# An antibody Fv against human proactivator polypeptide

The surface covered by this antibody was a largely helical face of human proactivator polypeptide, the precursor of the saposins. Acidic side chains lay beside aromatic and aliphatic ones, with a short loop at one edge.

Target sequence: AYVSDVYCEVCEFLVKEVTKLIDNNKTEKEILDAFDKMCSKLPKSLSEECQEVVDTYGSSILSILLEEVSPELVCSMLHLCSGTRHHHHHH

Starting Fv: VH: QVQLQQSGAELVKPGASVKLSCTPSGFTSTRYFIQWVKQRPEQGLEWIGRIFMYNGRTKYDPKFQGKATITADTSSNTAYLQLSSLTSEDTAVYYCASQLEGDLVGQFLAYWGQGTTVTVSS VL: DIEMTQSPSSLGVSVGEKVTMSCKSSQNLFFLYLNKYQLAWYQQKPGQSPKLLIYWASTRASGVPDRFTGTGSGTDFTLTISSVKAEDLAVYYCQQGVFPYITFGAGTKLELK

The predicted pose of the binder on its target:
């Protein structure tokens, strides 16, 4: 199923933020507890959707990234981004 | 073992409000949802909404916006469903339910309370 | 909004018969991360709470007998009871779990003759 561009934008932001914390050797608990702070970095117009995504998907985003899946694939694998959109930008 | 204990049956008049409770036990953290489901007599199941027990954030089916209010009390680890402006259409059994611990993405309801019957009579 | 359509609305069977019932969704329920479908089946016996039978379209919940099998893909799903027992008298509901909502089918009532 396809989800709106807002959820996609939120997911891509969260993947970047979680990747930073993994690279800085934060624990799983520290990363999970940091999700609300991540959402506060986004414009208020994205706050509710960010909160929805972190509550439902936060642990999955972390798990996928710890399995060393390429960050570019995470959001399409969770159906928060369309899988077909990543091929549009080179024309 | 996860269990969900619900409050007792309610007999209420039209126009009143009622507040139902659901107290989980057996979870190892607060990172779980409590979902609320309505079942009118001889009818199917309708999802009302959910609350994330970690932070109290809610999501509702649009059909229940304005009718239902879901809250939680973190000190007692109890979720509540408040129904306002009751009519005969609100006569139903109300269930709380939750997902397998650690599986929030699969929105499948593994644990169910015993249900609370609300009867709205004039 | 995803619609879930169950058929038949009811059916009568004898003990020992094979039973199938259908659930159709208005959208494909495929979830790429797990390579599975976001579809569950519930059993509700008279006077009892619903009980999860099958999740991720084909995974039996703990304690569910082998006679219950979930199959299907895309938008079309089937619950099969290979040899019906008297205790299987219930209404069976399918349910989709696609974020952010949950939707149930209207149910299939199984009646024993």
């Amino acid at each position: 199923a396809y989800v709106s561009d807002v959820y996609c934008e939120v997911c891509e932001f969260l993947v970047k933020e979680v990747t930073k914390l993994i690279d800085n050797n934060k624990t799983e608990k520290e990363i999970l507890d940091a999700f609300d702070k991540m959402c506060s970095k986004l414009p208020k117009s994205l706050s509710e959707e960010c909160q929805e995504v972190v509550d439902t998907y936060g642990s999955s985003i972390l798990s996928i990234l710890l399995e060393e899946v390429s960050p570019e694939l995470v959001c399409s694998m969770l159906h928060l981004c369309s899988g077909t959109r990543h091929h549009h930008h080179h024309h | 073992q996860v269990q969900l204990q619900q409050s007792g049956a309610e007999l209420v008049k039209p126009g009143a409000s009622v507040k139902l409770s659901c107290t989980p036990s057996g979870f190892t953290s607060t990172r779980y949802f409590i979902q609320w489901v309505k079942q009118r007599p001889e009818q199917g199941l309708e999802w009302i909404g959910r609350i994330f027990m970690y932070n109290g954030r809610t999501k509702y089916d649009p059909k229940f916006q304005g009718k239902a209010t879901i809250t939680a009390d973190t000190s007692s680890n109890t979720a509540y469903l408040q129904l306002s402006s009751l009519t005969s259409e609100d006569t139903a059994v109300y269930y709380c339910a939750s997902q397998l611990e650690g599986d929030l993405v699969g929105q499948f309801l593994a644990y169910w309370g015993q249900g609370t019957t609300v009867t709205v009579s004039s | 909004d995803i619609e879930m359509t169950q058929s038949p609305s009811s059916l009568g069977v004898s003990v020992g018969e094979k039973v199938t019932m259908s659930c159709k969704s208005s959208q494909n329920l495929f979830f790429l991360y797990l390579n599975k479908y976001q579809l569950a089946w519930y059993q509700q016996k008279p006077g009892q709470s619903p009980k999860l039978l099958i999740y991720w379209a084909s995974t039996r919940a703990s304690g569910v007998p082998d006679r219950f099998t979930g199959t299907g893909s895309g938008t079309d799903f089937t619950l099969t009871i290979s040899s019906v027992k008297a205790e299987d008298l219930a209404v069976y509901y399918c349910q989709q779990g696609v974020f952010p909502y949950i939707t149930f089918g209207a149910g299939t009532k199984l009646e024993l003759k």

Binder residues carry H: or L: for the heavy or light chain, and target residues have no prefix. Numbering runs sequentially along each chain. Nothing was measured: the structures were predicted, and every effect on binding was judged from a model's assessment of the interface.

At the start, the heavy chain met the acidic Asp33, Asp36, Glu52 and Asp55. The light chain covered more hydrophobic ground, including Tyr7, Tyr57, Met77 and Leu78. Each trial was made from the running best and compared with it.

## 1. H:R57Q and L:F99S

H:Arg57 formed salt bridges with Asp36 and Asp55 and lay against Gln51, while L:Phe99 sat among Tyr7, Glu52, Thr56, Tyr57 and Leu80. With both replaced, predicted affinity fell sharply, and the starting design was kept. The complex could not be modelled reliably. Loss of charge pairing, nonpolar bulk or both may have been responsible.

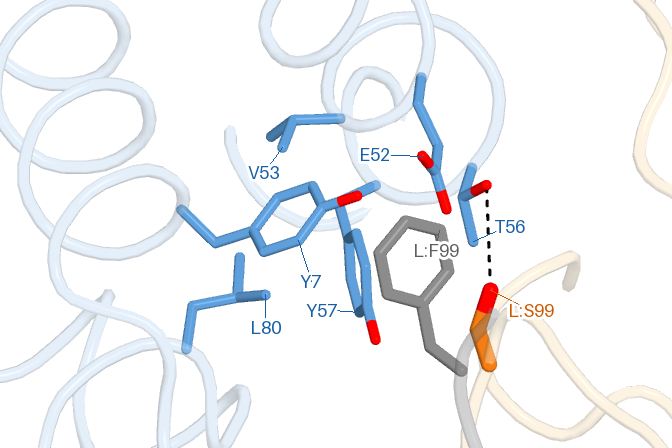
L:F99S near Tyr7, Glu52 and Tyr57, with the old side chain gray, the new one orange and target residues blue. In every panel, a dashed line is a polar contact in that particular model; the discussion ignores those that don't recur across predictions.

## 2. H:F52Y

H:Phe52 in CDR-H2 rested against Asp55. Adding a hydroxyl left predicted affinity about the same, and the mutation was not kept. Tyrosine made the same contact, suggesting that either ring served, although H:Arg31 lost its hold on Leu32 and H:Tyr54 its hydrogen bond to Asp33.

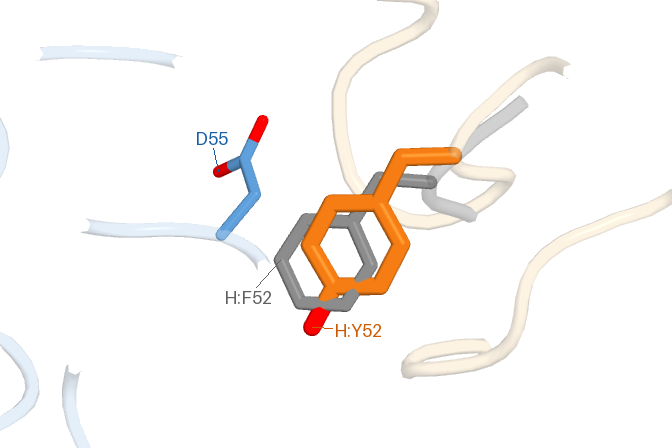
H:F52Y beside Asp55.

## 3. L:L29F

L:Leu29 in CDR-L1 had no consistent contact with the target. Predicted affinity rose with phenylalanine, making this the running best.

The ring lay against His79, probably reaching a surface that leucine could not. L:Leu32 exchanged its backbone hydrogen bond to His79 for one to the Met77 backbone, and L:Pro100 met Tyr7.

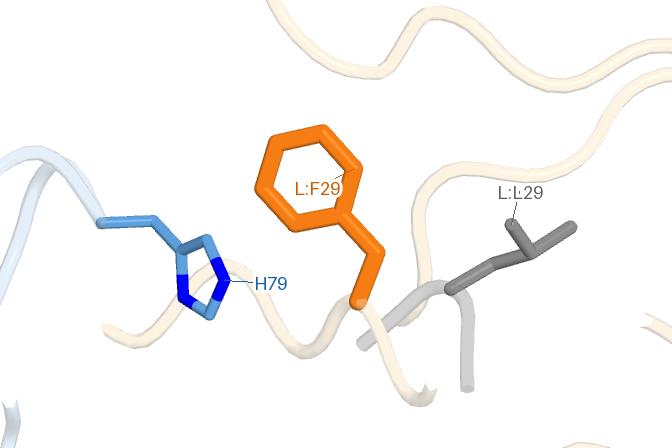
L:L29F beside His79.

## 4. L:F29W and L:F30V

L:Phe29 lay against His79, which L:Phe30 only grazed. The pair of mutations brought a predicted loss and was discarded. Tryptophan scarcely reached His79, and valine made no lasting contact. The larger ring may have fitted poorly, or L:Phe30 may have helped to shape the loop.

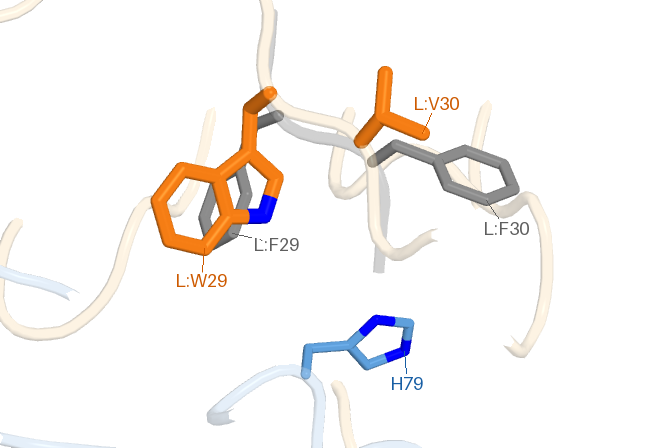
L:F29W and L:F30V near His79, with the old binder superimposed on the new pose.

## 5. H:F33H and H:V105I

H:Phe33 in CDR-H1 covered Asp55 and Thr56, and H:Val105 in CDR-H3 touched Tyr57. Predicted affinity held steady, so the running best stood.

Histidine retained only Asp55, while isoleucine met Leu78 instead of Tyr57. The H:Leu104 backbone gained a hydrogen bond to Ser60, but L:Leu32 and L:Tyr33 lost their backbone bonds to Met77. These changes may have cancelled out.

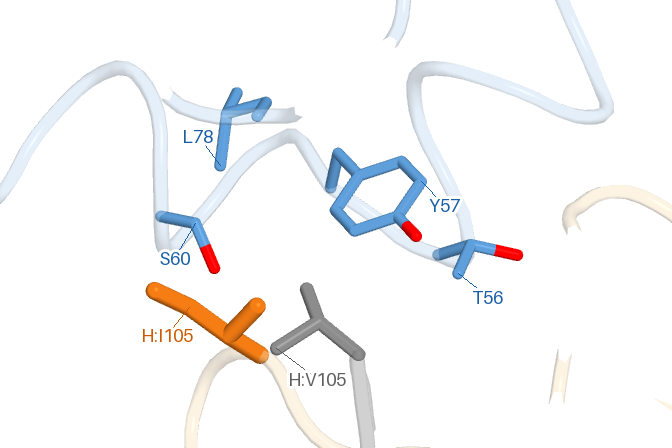
H:V105I among Thr56, Tyr57, Ser60 and Leu78.

## 6. L:F31I and L:F99I

L:Phe31 in CDR-L1 touched Leu78, while L:Phe99 in CDR-L3 contacted Tyr7, Glu52, Val53, Thr56 and Tyr57. Predicted affinity was higher with the two isoleucines, and both were carried forward.

Each kept its predecessor's partners. Elsewhere, H:Lys59 gained a salt bridge to Glu48, L:Tyr33 a hydrogen bond to Glu67 and L:Val98 a contact with Tyr57, while H:Arg31 lost its bond to the Leu32 backbone. Smaller nonpolar side chains perhaps let the surfaces settle together, though neither mutation was tested alone.

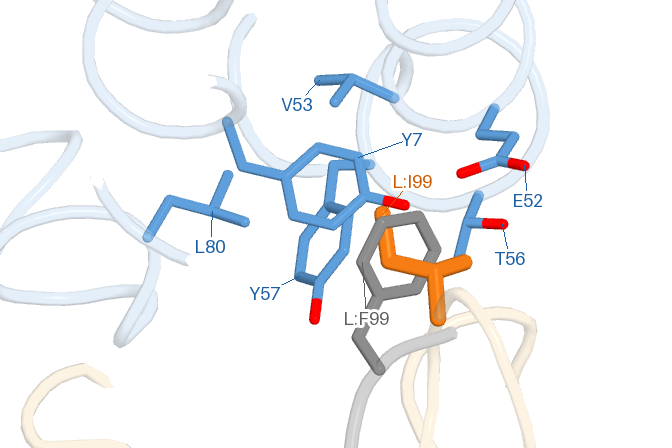
L:F99I among Tyr7, Glu52, Val53, Thr56 and Tyr57.

## 7. L:L34Y and L:G97F

Neither L:Leu34 in CDR-L1 nor L:Gly97 in CDR-L3 engaged the target consistently. Aromatic residues at both sites gave a predicted gain and a new running best.

L:Tyr34 hydrogen-bonded to Ser60, and L:Phe97 took over contact with Thr56 from L:Ile99. Among other adjustments, H:Tyr54 bonded to Asp33 and L:Pro100 traded Tyr7 for Glu52. Recruiting idle positions probably helped, but their separate contributions remained unknown.

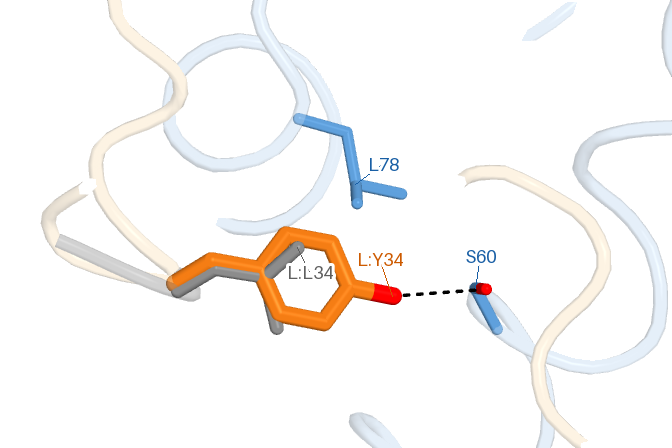
L:L34Y near Ser60 and Leu78.

## 8. L:F29T and L:I99Y

L:Phe29 rested on His79, and L:Ile99 nestled among Tyr7, Glu52, Val53 and Tyr57. The predicted loss was large, and neither mutation was retained.

Threonine hardly touched His79. Tyrosine kept the isoleucine's partners, added Thr56 and hydrogen-bonded to the backbones of Glu52 and Val53. Losing the L:Phe29 ring may have outweighed these additions, or burying a hydroxyl may have cost more than its bonds returned.

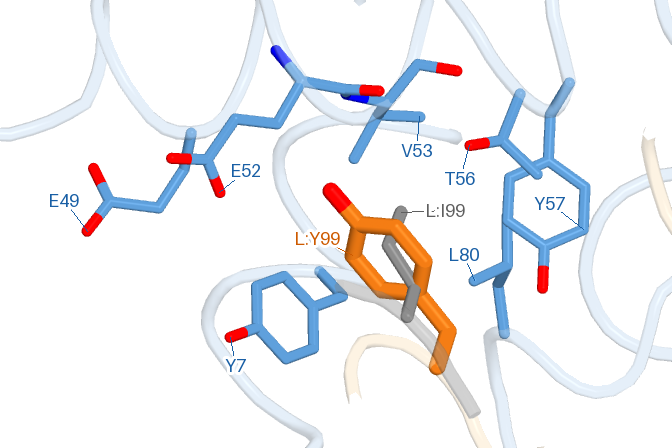
L:I99Y among Tyr7, Glu52, Val53, Thr56 and Tyr57.

## 9. H:L104K

H:Leu104 in CDR-H3 leaned on Thr56. Lysine made no clear difference to predicted affinity and was not adopted. It only brushed Thr56 and Ser59, and the bond from L:Tyr34 to Ser60 disappeared. A salt bridge from H:Arg31 to Asp33 and contact between L:Phe29 and Val3 may have compensated.

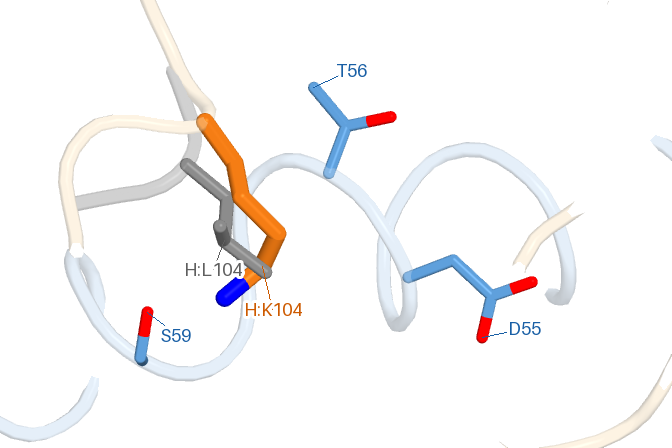
H:L104K near Asp55, Thr56 and Ser59.

## 10. H:F52N and L:I99S

H:Phe52 covered Asp55, while L:Ile99 occupied the patch formed by Tyr7, Glu52, Val53 and Tyr57. Predicted affinity was far lower with the polar replacements, which were dropped.

Asparagine hydrogen-bonded to Asp55 and serine to Glu52, but serine no longer reached Tyr7 or Val53. H:Phe33 and H:Leu104 also lost Thr56. Polar groups must shed water to pair, so the new bonds probably repaid little of the lost packing.

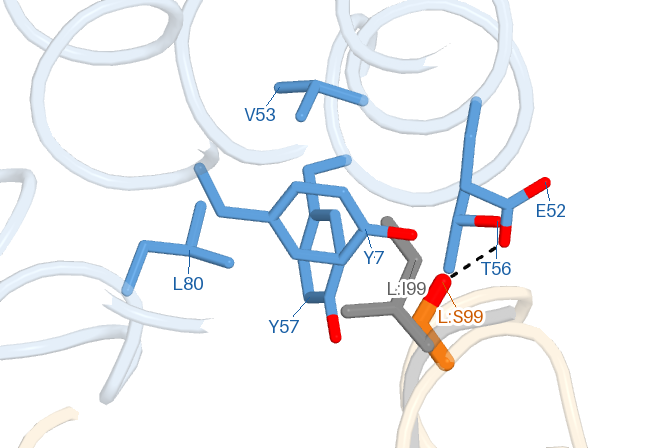
L:I99S near Tyr7, Glu52, Val53 and Tyr57.

## 11. H:Y54F

H:Tyr54 in CDR-H2 hydrogen-bonded to Asp33. Without its hydroxyl, predicted affinity was essentially unchanged, and the running best remained. Phenylalanine merely skimmed Asp33, and H:Arg31 left Leu32. The hydrogen bond apparently contributed little, perhaps because water could satisfy the carboxylate equally well.

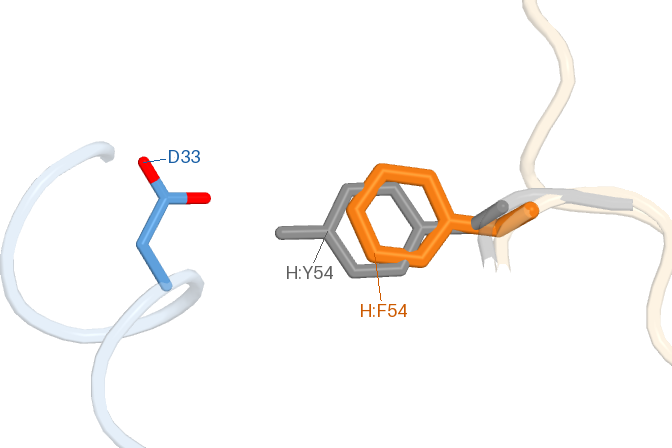
H:Y54F beside Asp33.

## 12. H:F52Y

H:Phe52 still lay against Asp55 when this mutation recurred alongside the altered light chain. Again predicted affinity stayed level, and phenylalanine was kept. Tyrosine preserved the contact, while H:Arg31 exchanged Leu32 for a salt bridge with Asp33. The hydroxyl seemed dispensable in both settings.

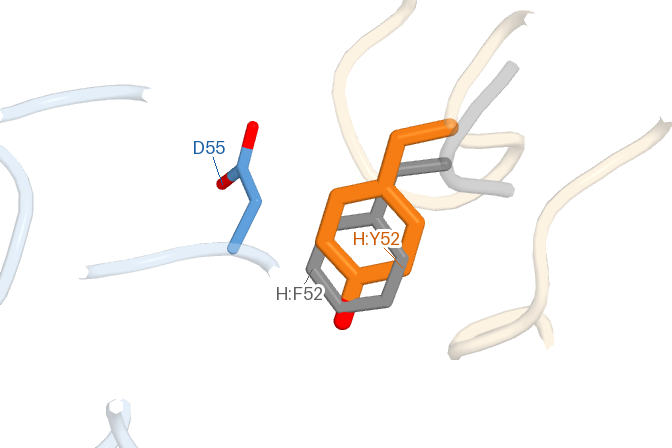
H:F52Y next to Asp55.

## 13. L:F97Y

L:Phe97 pressed against Thr56. Tyrosine produced neither a clear predicted gain nor a loss and was not carried forward. It kept that contact and added hydrogen bonds to Glu52 and Thr56, while L:Ile99 reached Leu80. The bonds may only have offset the cost of taking the hydroxyl out of water.

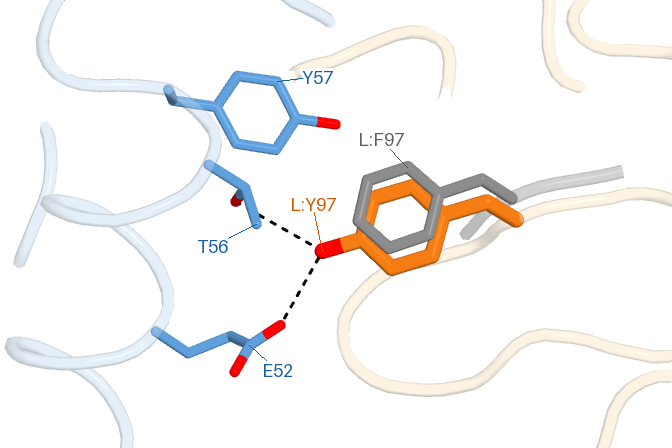
L:F97Y near Glu52, Thr56 and Tyr57.

## 14. H:D103K and L:F97N

H:Asp103 in CDR-H3 made glancing contact with Ser60, and L:Phe97 covered Thr56. Predicted affinity fell, leaving the running best in place. Neither new residue held on to the target, and L:Phe29 lost His79. Removal of the ring was a plausible cause, although the charge reversal could also have contributed.

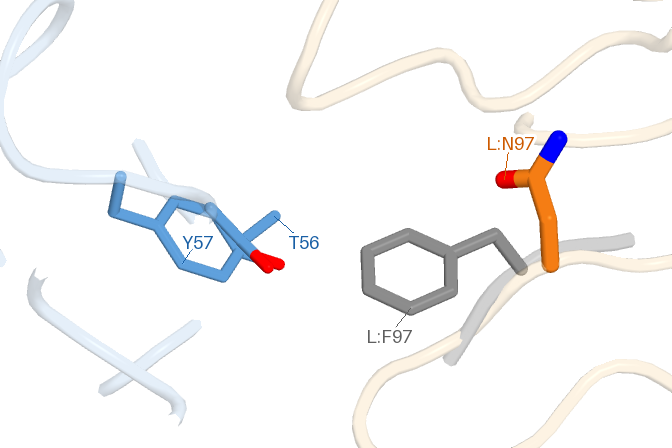
L:F97N near Thr56 and Tyr57.

## 15. H:R31I and H:F33A

In CDR-H1, H:Arg31 touched Leu32, and H:Phe33 spanned Asp55 and Thr56. The variant had lower predicted affinity and was set aside.

Isoleucine contacted Leu32 and Ser59, but alanine found no steady partner. The binder shifted, gaining some contacts while separating H:Leu104 from Thr56, H:Val105 from Tyr57 and L:Phe29 from His79. The space left by the ring may have encouraged this movement.

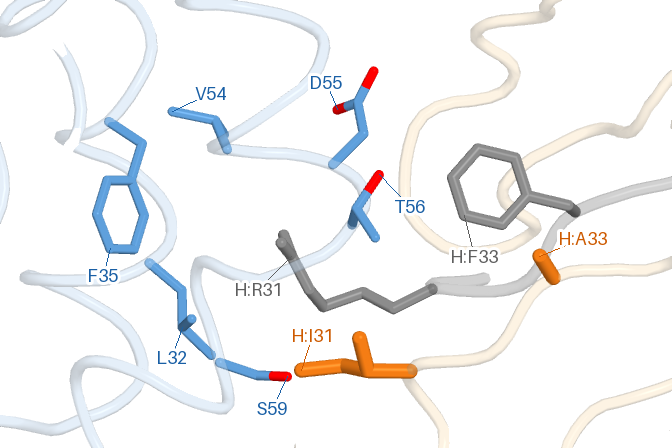
H:R31I and H:F33A near Leu32, Asp55, Thr56 and Ser59.

## 16. H:F33N and H:F52Q

H:Phe33 and H:Phe52 both lay against Asp55, with the former also covering Thr56. Exchanging them for amides caused a large predicted loss, and both rings were retained. Asparagine made no stable contact, glutamine scarcely met Asp55, and H:Leu104 lost Thr56. This stretch of helix appeared to favor broad packing surfaces despite its polarity.

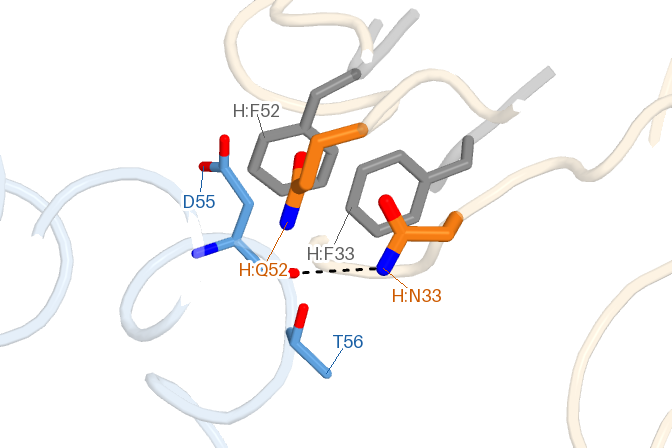
H:F33N and H:F52Q near Asp55 and Thr56.

## The final design

The best design came from trial 7 and carried L:L29F, L:F31I, L:L34Y, L:G97F and L:F99I. Its predicted affinity was far higher than that of the starting Fv, and its interface was modelled with confidence.

Final Fv: VH: QVQLQQSGAELVKPGASVKLSCTPSGFTSTRYFIQWVKQRPEQGLEWIGRIFMYNGRTKYDPKFQGKATITADTSSNTAYLQLSSLTSEDTAVYYCASQLEGDLVGQFLAYWGQGTTVTVSS VL: DIEMTQSPSSLGVSVGEKVTMSCKSSQNFFILYYNKYQLAWYQQKPGQSPKLLIYWASTRASGVPDRFTGTGSGTDFTLTISSVKAEDLAVYYCQQFVIPYITFGAGTKLELK

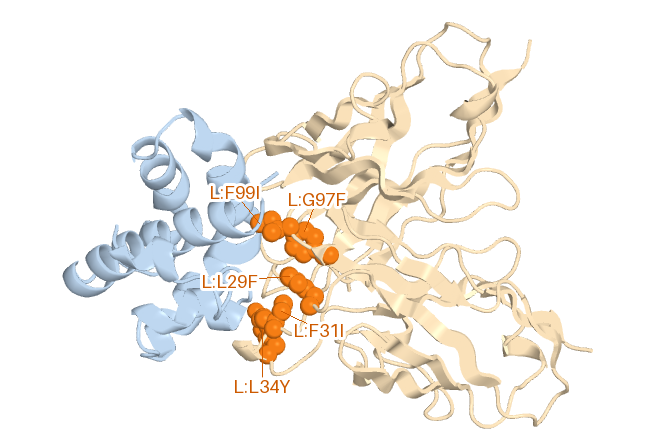
The final complex, with the target pale blue, the binder pale orange and side chains that differ from the start as orange spheres.

## What the target favored

In the light chain, the predictions favored phenylalanine at L:29 against His79, the only gain traced to a single mutation. They also favored isoleucines at L:31 against Leu78 and at L:99 among Tyr7, Val53 and Tyr57, tyrosine at L:34 beside Ser60, and phenylalanine or tyrosine at L:97 over Thr56. These preferences rested mostly on paired mutations.

In the heavy chain, the predictions favored rings at H:33 and H:52 over Asp55 and Thr56. Around them, H:Arg50, H:Arg57 and H:Lys59 paired with the target's acidic residues, although none was tested alone. H:54 tolerated the loss of its hydroxyl, and H:104 accepted lysine.

The combinations to avoid, by prediction, were those that put small or polar nonaromatic side chains at H:33, H:52, L:29, L:97 or L:99. Tryptophan at L:29 and tyrosine at L:99 also appeared only in losing pairs. Extra hydrogen bonds did not reliably raise predicted affinity, and the favored designs kept well-fitted nonpolar packing alongside their salt bridges.